Designing a minibinder against the HigB toxin

The chemical problem at this site on the bacterial toxin HigB was how to cover a small nonpolar patch surrounded by charge. Alanines, an isoleucine, a valine and prolines lay between arginines and a lysine on one side and carboxylates on the other, and burying any of those charges without a partner is costly.

Target sequence: MIQNFRCKETERLFRRQYSLTLPPSIQRIAQRKLAILDAAEKIEDLRVPPGNRLEKLKGDRQDQYSIRINEQWRICFRWDNGNILDVEIVDYHR

Starting binder, a 65-residue design with two helices: DEVEEELKTKKRKLRILKRVLKWLKEDEGDEGDGDNEEDDKEDREFLKKMIKRLEKEIKKLEEEQ

Here is the predicted structure of the unmutated complex.
């Protein structure tokens, strides 16, 4: 389950509060994805459904994973024995 | 004691997933989000599967107490 967040805006959305800085169009979807993330017991739980597009990150984020909000935005996090740490909504413009 | 803590965790997750499924059903009436429609369908099926799995696991744990 989620233990902490890397940014306040992500924490606000997890607590079902409105973010002033994140686009309005993603906030309801992000809240839903955060709830799914918090409910996961194994990292493999997040590989299904395929729409999560679970990815292990590289480079500076090599200890992190992401799941998809939409084509531009993802939720990044660390996985530590069922604990989900440093959760952050990131502008993942490819 | 570990079984009791595991039960609490799974029951909490079950409540969360049921709430998420309810939110997803409320959003289905808004077709304006068209580019996410297939992702929403996949999320709905995932939520249903996870809920069924959690219900089975809780039942088994309760029987083991």
């Amino acid at each position: 389950m989620i233990q902490n967040f890397r940014c306040k805006e992500t924490e606000r959305l997890f607590r079902r509060q409105y973010s002033l800085t994140l686009p309005p169009s993603i906030q309801r979807i992000a809240q839903r994805k955060l709830a799914i993330l918090d409910a996961a017991e194994k990292i493999e739980d997040l590989r299904v459904p395929p729409g999560n597009r679970l990815e292990k990150l590289k480079g500076d984020r090599q200890d992190q994973y992401s799941i998809r909000i939409n084509e531009q935005w993802r939720i990044c996090f660390r996985w530590d024995n069922g604990n989900i740490l440093d959760v952050e909504i990131v502008d993942y413009h490819r | 004691d570990e079984v009791e803590e595991e039960l609490k965790t799974k029951k909490r997750k079950l409540r969360i997933l049921k709430r998420v499924l309810k939110w997803l059903k409320e959003d289905e009436g808004d077709e304006g989000d068209g580019d996410n429609e297939e992702d929403d369908k996949e999320d709905r099926e995932f939520l249903k599967k996870m809920i069924k799995r959690l219900e089975k696991e809780i039942k088994k744990l309760e029987e083991e107490q």

All structures and binding changes here were computational predictions, not experimental observations. Each step was built on the best design so far, the incumbent, and compared with it. Substitutions always refer to the binder.

Step 1. K10Q, D27S, D40Q and L54M were made together. K10 had formed a salt bridge with target E41, D27 with target R28 and R32, and D40 with target R32, while L54 only grazed target E41. The set was predicted to destabilize the complex and was dropped. No reliable pose emerged, though removing complementary charges was a plausible cause.

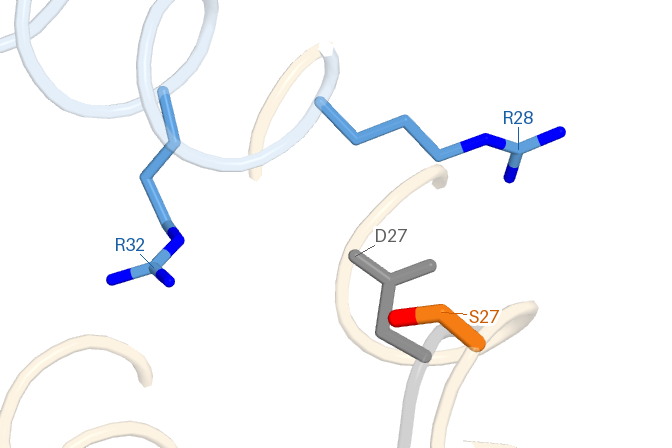
D27S near target R28 and R32, with the old side chain gray, the new one orange and target residues blue. Here and below, any dashes link polar atoms that lie close in one sampled model; the text follows the consensus of the predictions, so the two can differ.

Step 2. R12W replaced an arginine that lay against target M1 and paired with target D38, while N36I changed a loop residue at the fringe of target I29 and R68. The variant was a poorer predicted binder and was discarded. Its placement was uncertain, so the cause could not be traced.

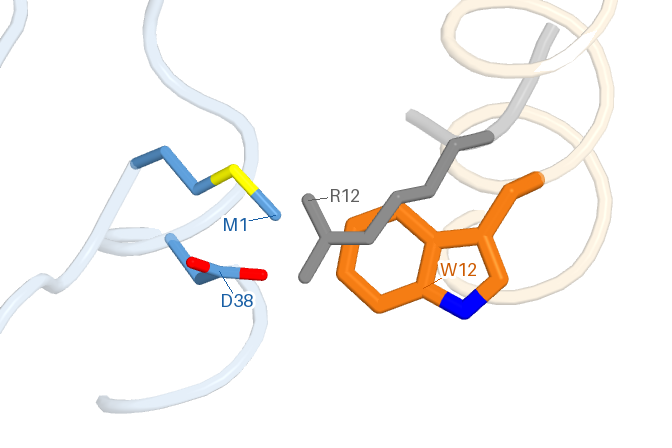
R12W beside target M1 and D38.

Step 3. K13I, D27E, E31G and F46T came next. K13 had rested on target A39, D27 had paired with target R28 and R32, and E31 had no lasting partner. F46 had covered target I36, D45, V48 and P49. The combination was predicted to be deleterious and was not kept. Without a dependable pose, no single substitution could be blamed.

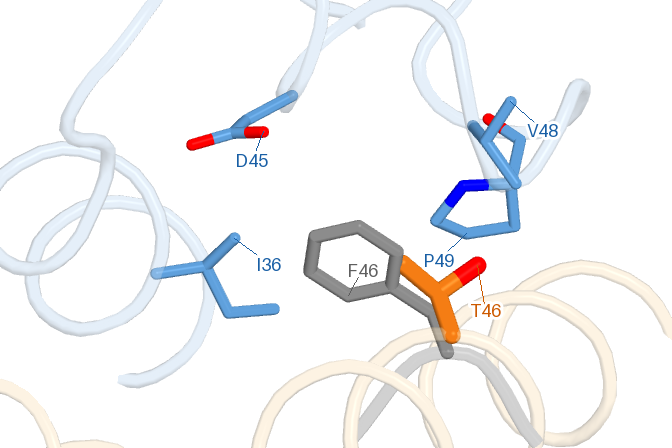
F46T laid onto the earlier pose, with target I36, D45, V48 and P49.

Step 4. E42K and L47H altered the second helix, where E42 lay over target P49 and P50 and hydrogen-bonded to the backbone of target G51, and L47 brushed target I36. A poorer predicted binder resulted, leaving the starting design in place. The pose was again unresolved, but lysine could not have accepted a hydrogen bond as glutamate can.

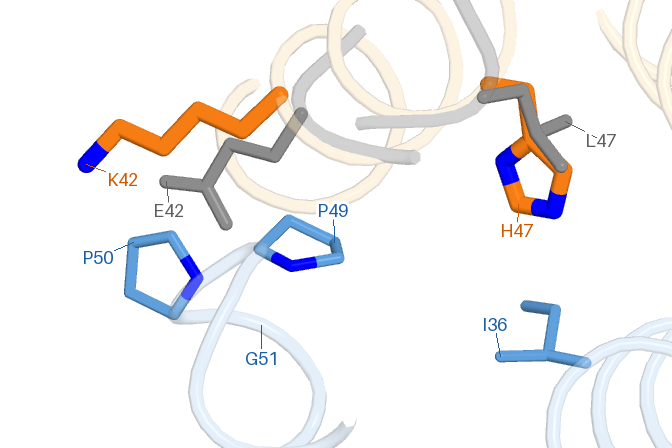
E42K and L47H near target I36, P49, P50 and G51.

Step 5. I16N put a small polar side chain where isoleucine had packed against target A35. It was predicted to stabilize the complex greatly, and the variant became the incumbent. N16 itself only skimmed target D38. Elsewhere, binder W23 and N36 gained contacts with target R32, and N36 also reached target I29, while the salt bridges of binder K10 and R12 were lost. Removing a branched side chain may have let the helix settle differently, but the local contacts did not explain so large a gain.

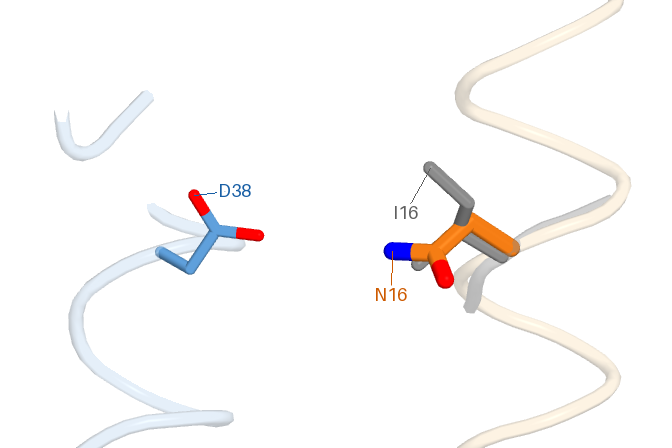
I16N near target D38, with the old binder laid onto the new pose.

Step 6. K13R exchanged a lysine that now paired with target E41 and hydrogen-bonded to the backbone of target A39. The substitution was predicted to be neutral, so lysine stayed. Arginine lay against target M1 and A39 and bonded to the backbone of target D38 and A39, perhaps offsetting the salt bridge it gave up.

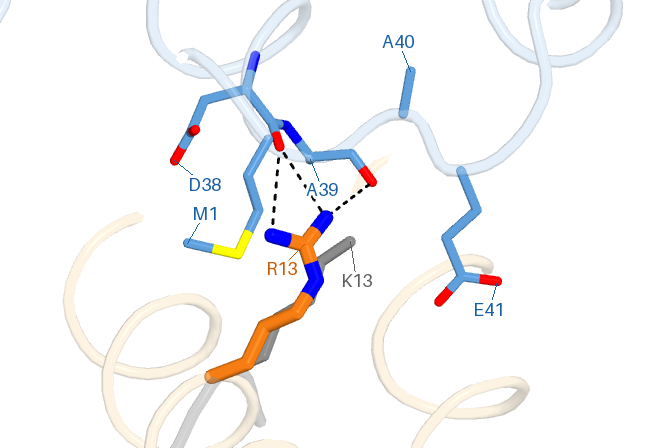
K13R among target M1, D38, A39, A40 and E41.

Step 7. R53P replaced a second-helix arginine that bridged target E41 and D45, close to the like charge of target K42. This was predicted to be strongly deleterious and was rejected. Proline made no lasting contact, and binder M50 came away from target D45. The likely costs were the missing salt bridges and a disturbed helix, since proline lacks a backbone NH.

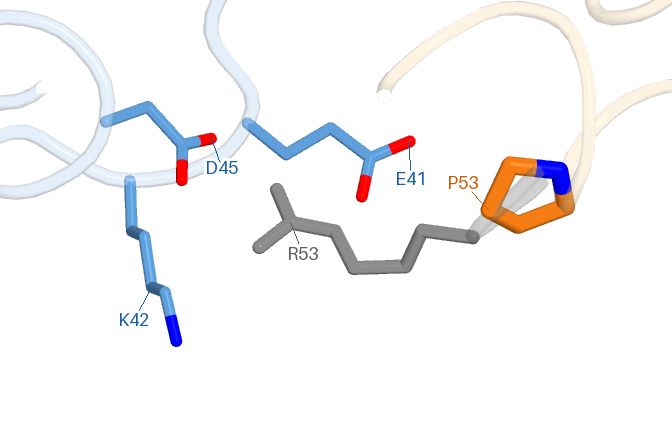
R53P opposite target E41, K42 and D45.

Step 8. K13I was tried alone, replacing the lysine that engaged target E41 and the backbone of target A39. The complex was predicted to be destabilized, and the incumbent stood. The binder shifted, I13 found no stable partner, and binder D39 traded target R32 and K33 for target R68. In this arrangement the lysine's polar contacts probably helped hold the pose.

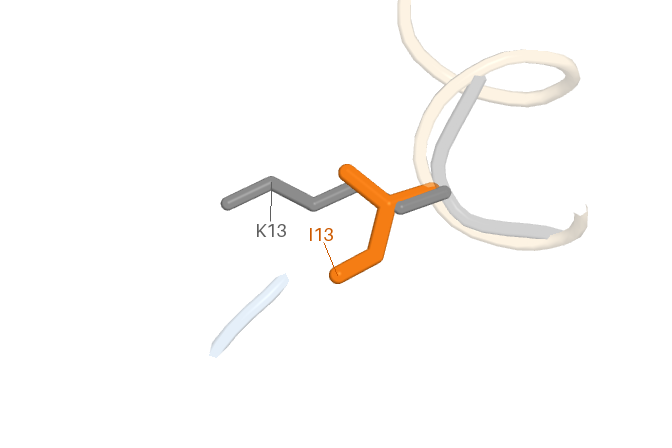
K13I with the old binder laid onto the new pose and no target residue close enough to draw.

Step 9. L24V, D27R, F46H and M50L touched both helices. L24 had leaned on target R32, D27 had paired with target R28, F46 had covered the patch around target I36, and M50 had lain against target E41 and D45. The outcome was a much poorer predicted binder, which was set aside. In a shifted pose, V24 and H46 retained packing, but L50 made little contact and R27 sat beside target R28. Repulsion between those arginines was a likely contributor.

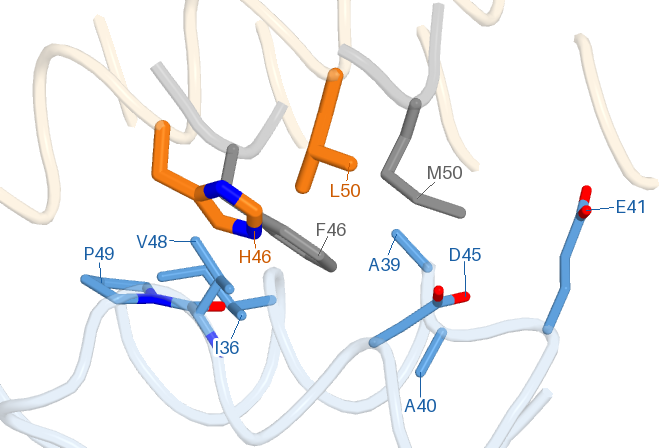
F46H and M50L with target I36, A39, E41, D45, V48 and P49.

Step 10. K8R changed a first-helix residue with no persistent target contact. Predicted binding was essentially unchanged, and K8 was retained. Arginine kept the same charge and likewise stayed clear of the target.

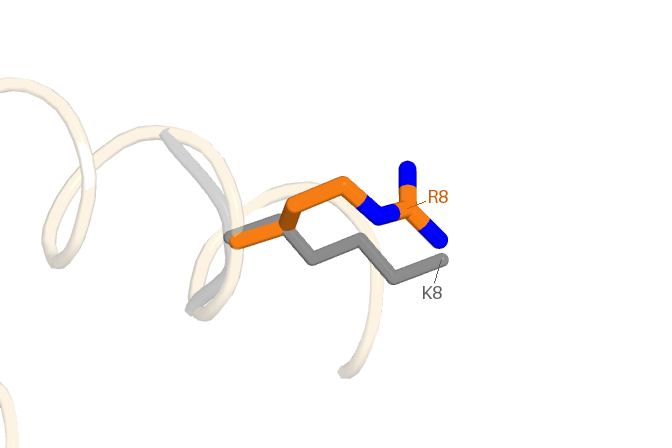
K8R, with no target residue close enough to draw.

Step 11. L24N, D27I, K49E and R53F were combined. L24 had contacted target R32, D27 had paired with target R28, K49 had grazed target V48, and R53 had bridged target E41 and D45. Together they were predicted to destabilize the complex severely and were not adopted. The pose moved. N24 hydrogen-bonded to target R32 and I27 lay against target R28, but E49 and F53 had no regular partners. Losing charge pairs on both helices probably outweighed the new hydrogen bond.

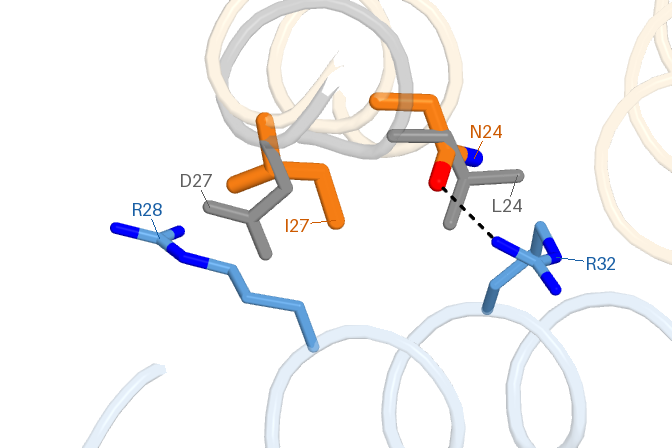
L24N and D27I by target R28 and R32, with the old binder laid onto the new pose.

Step 12. E31M replaced a glutamate at the end of the first helix that had no stable hold on the target. The prediction was neutral, and the incumbent remained. Methionine did not engage the target either, suggesting that this position contributed little.

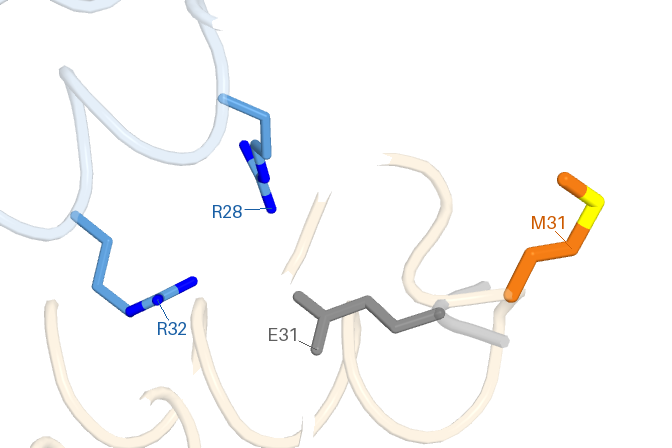
E31M in the vicinity of target R28 and R32.

Step 13. R19I, W23E, E28I and G34D went in together. Of the old residues, only W23 made consistent contact, spreading across target R16, R28, Q31 and R32. The set was predicted to be beneficial, and all four were carried forward. In a shifted pose, I19 packed against target R16, while E23 formed a salt bridge with it and made a backbone hydrogen bond to target R28. I28 and D34 stayed off the interface. Binder R12 regained target D38, and K13 left target E41. A more negative helix plausibly suited these arginines, although no substitution was tested alone.

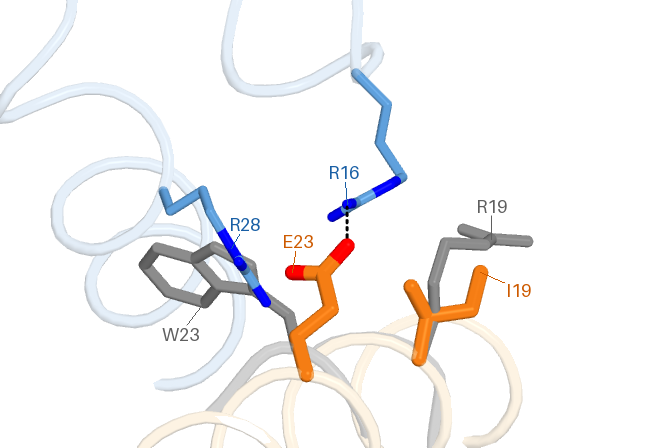
W23E and R19I with target R16 and R28, the old binder laid onto the new pose.

Step 14. K13I was combined with V20T, D39E and E42Q. K13 now lay against target M1, D38 and A39, and V20 against target R32 and A35. D39 paired with target R68, and E42 met target P50 and G51. The group was predicted to be neutral and was not retained. I13 still packed, T20 added a hydrogen bond to target R16, and E39 reached target K33 as well as R68, but Q42 lost the bond to target G51. Gains and losses may have cancelled.

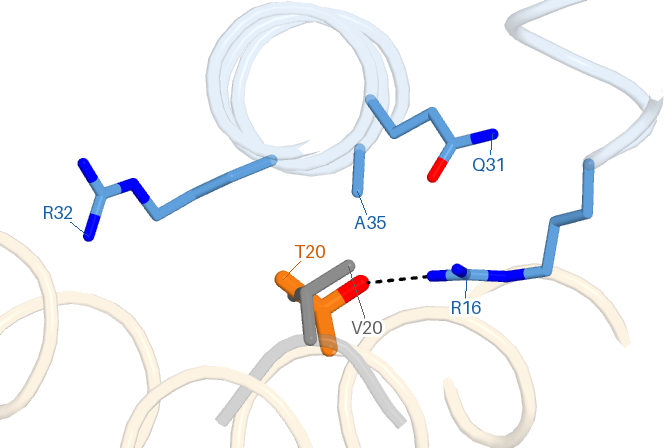
V20T among target R16, Q31, R32 and A35.

Step 15. L24Y and L47Y enlarged leucines that both rested on target R32, with L47 also meeting target I36. The variant was a far poorer predicted binder and was abandoned. No trustworthy pose was found, but the rings may have been too bulky for the space around that arginine.

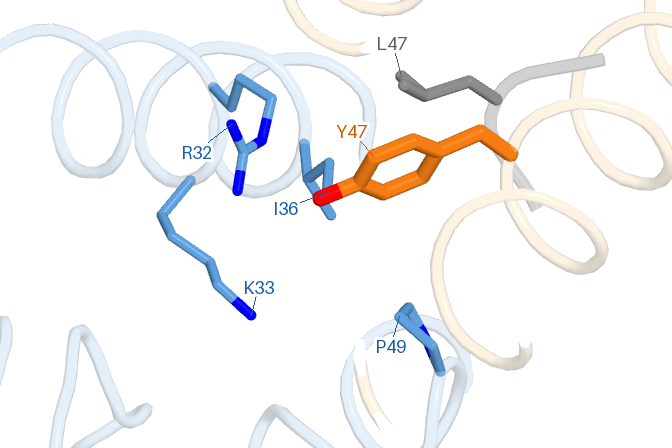
L47Y near target R32, K33, I36 and P49.

Step 16. D39K and E42I replaced the aspartate paired with target R68 and the glutamate that lay on target P50 and bonded to the backbone of target G51. The pair was predicted to be highly deleterious and was dropped. K39 brought a like charge next to target R68, while I42 covered target P49 and P50 without the hydrogen bond. As that bond was also lost in the neutral step 14, the charge reversal was the stronger suspect.

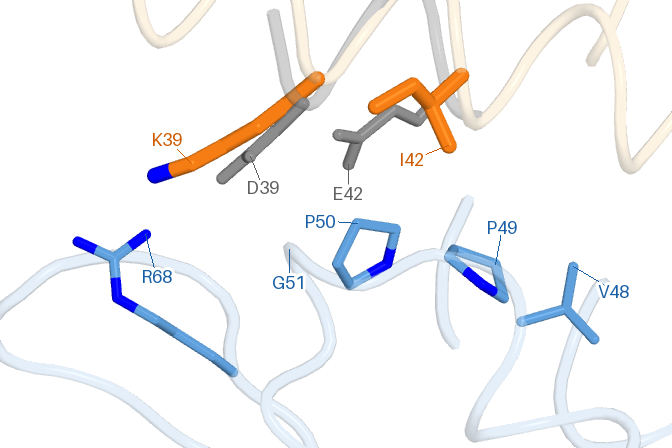
E42I and D39K with target V48, P49, P50, G51 and R68.

Step 17. K13I was paired with E57Q. K13 had packed against target M1, D38 and A39, and E57 had sat near the like-charged target E41. This gave a better predicted binder and a new incumbent. I13 rested on target A39, Q57 hydrogen-bonded to target E41, and binder R53 regained its salt bridge to that glutamate. Relief of repulsion probably helped, though E57Q was not isolated. Unlike in step 8, K13 had no salt bridge to lose, which may explain why isoleucine was now tolerated.

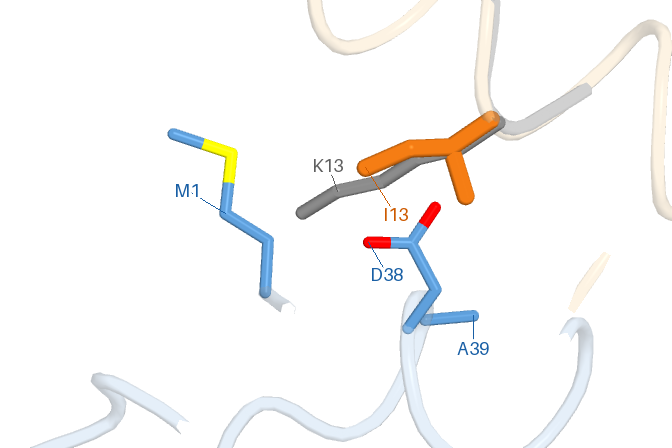
K13I beside target M1, D38 and A39.

Step 18. K25E, G32T, F46T and K49R were introduced together. Only F46 had been firmly in the interface, on target I36, D45, V48 and P49. The predicted effect was neutral, so the incumbent was kept. T46 still met target I36 and P49, R49 brushed target D45 and V48, and E25 and T32 stayed away. Binder M50 moved onto target I36, possibly compensating for the missing ring.

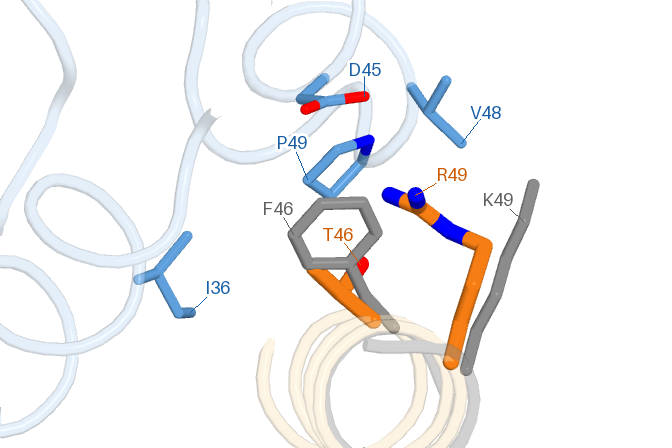
F46T and K49R with target I36, D45, V48 and P49.

The best design overall came from step 17 and carried K13I, I16N, R19I, W23E, E28I, G34D and E57Q. It was a far better predicted binder than the start, with a confidently modelled interface.

Final sequence: DEVEEELKTKKRILRNLKIVLKELKEDIGDEGDDDNEEDDKEDREFLKKMIKRLEKQIKKLEEEQ

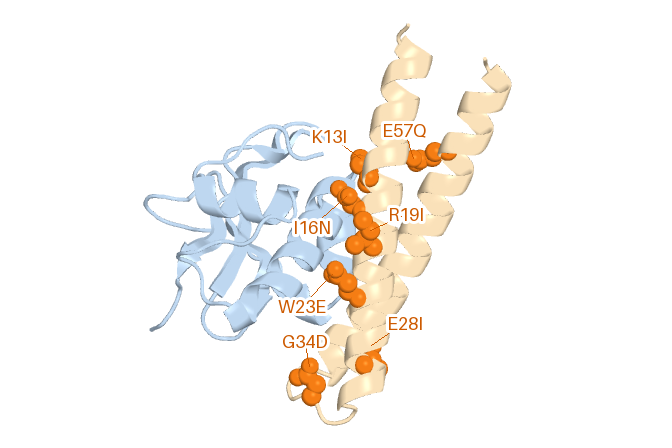
The final complex, with the target pale blue, the binder pale orange and side chains that differ from the start as orange spheres.

The predictions favored matching each charged edge of the site. Binder carboxylates at 23, 27, 39, 40 and 43 faced target R16, R28, R68, R32 and K33, and E42 bonded to the backbone of target G51. At the acidic edge, binder K10, R12 and R53 paired with target D38, E41 and D45, with an uncharged hydrogen-bonding residue at 57.

Between the edges, the predictions favored moderately sized nonpolar side chains at binder 17, 20, 24, 47 and 50, covering target A35, I36, A39 and the stalk of R32, with I19 against target R16. Binder F46 covered target I36 through P49, although threonine was tolerated alongside other substitutions. Asparagine was clearly preferred to isoleucine at 16, whereas the choice at 13 depended on the pose. The predictions argued against proline at 53 and, on evidence from combined substitutions only, against positive charge at 27 or 39 and tyrosines at 24 and 47.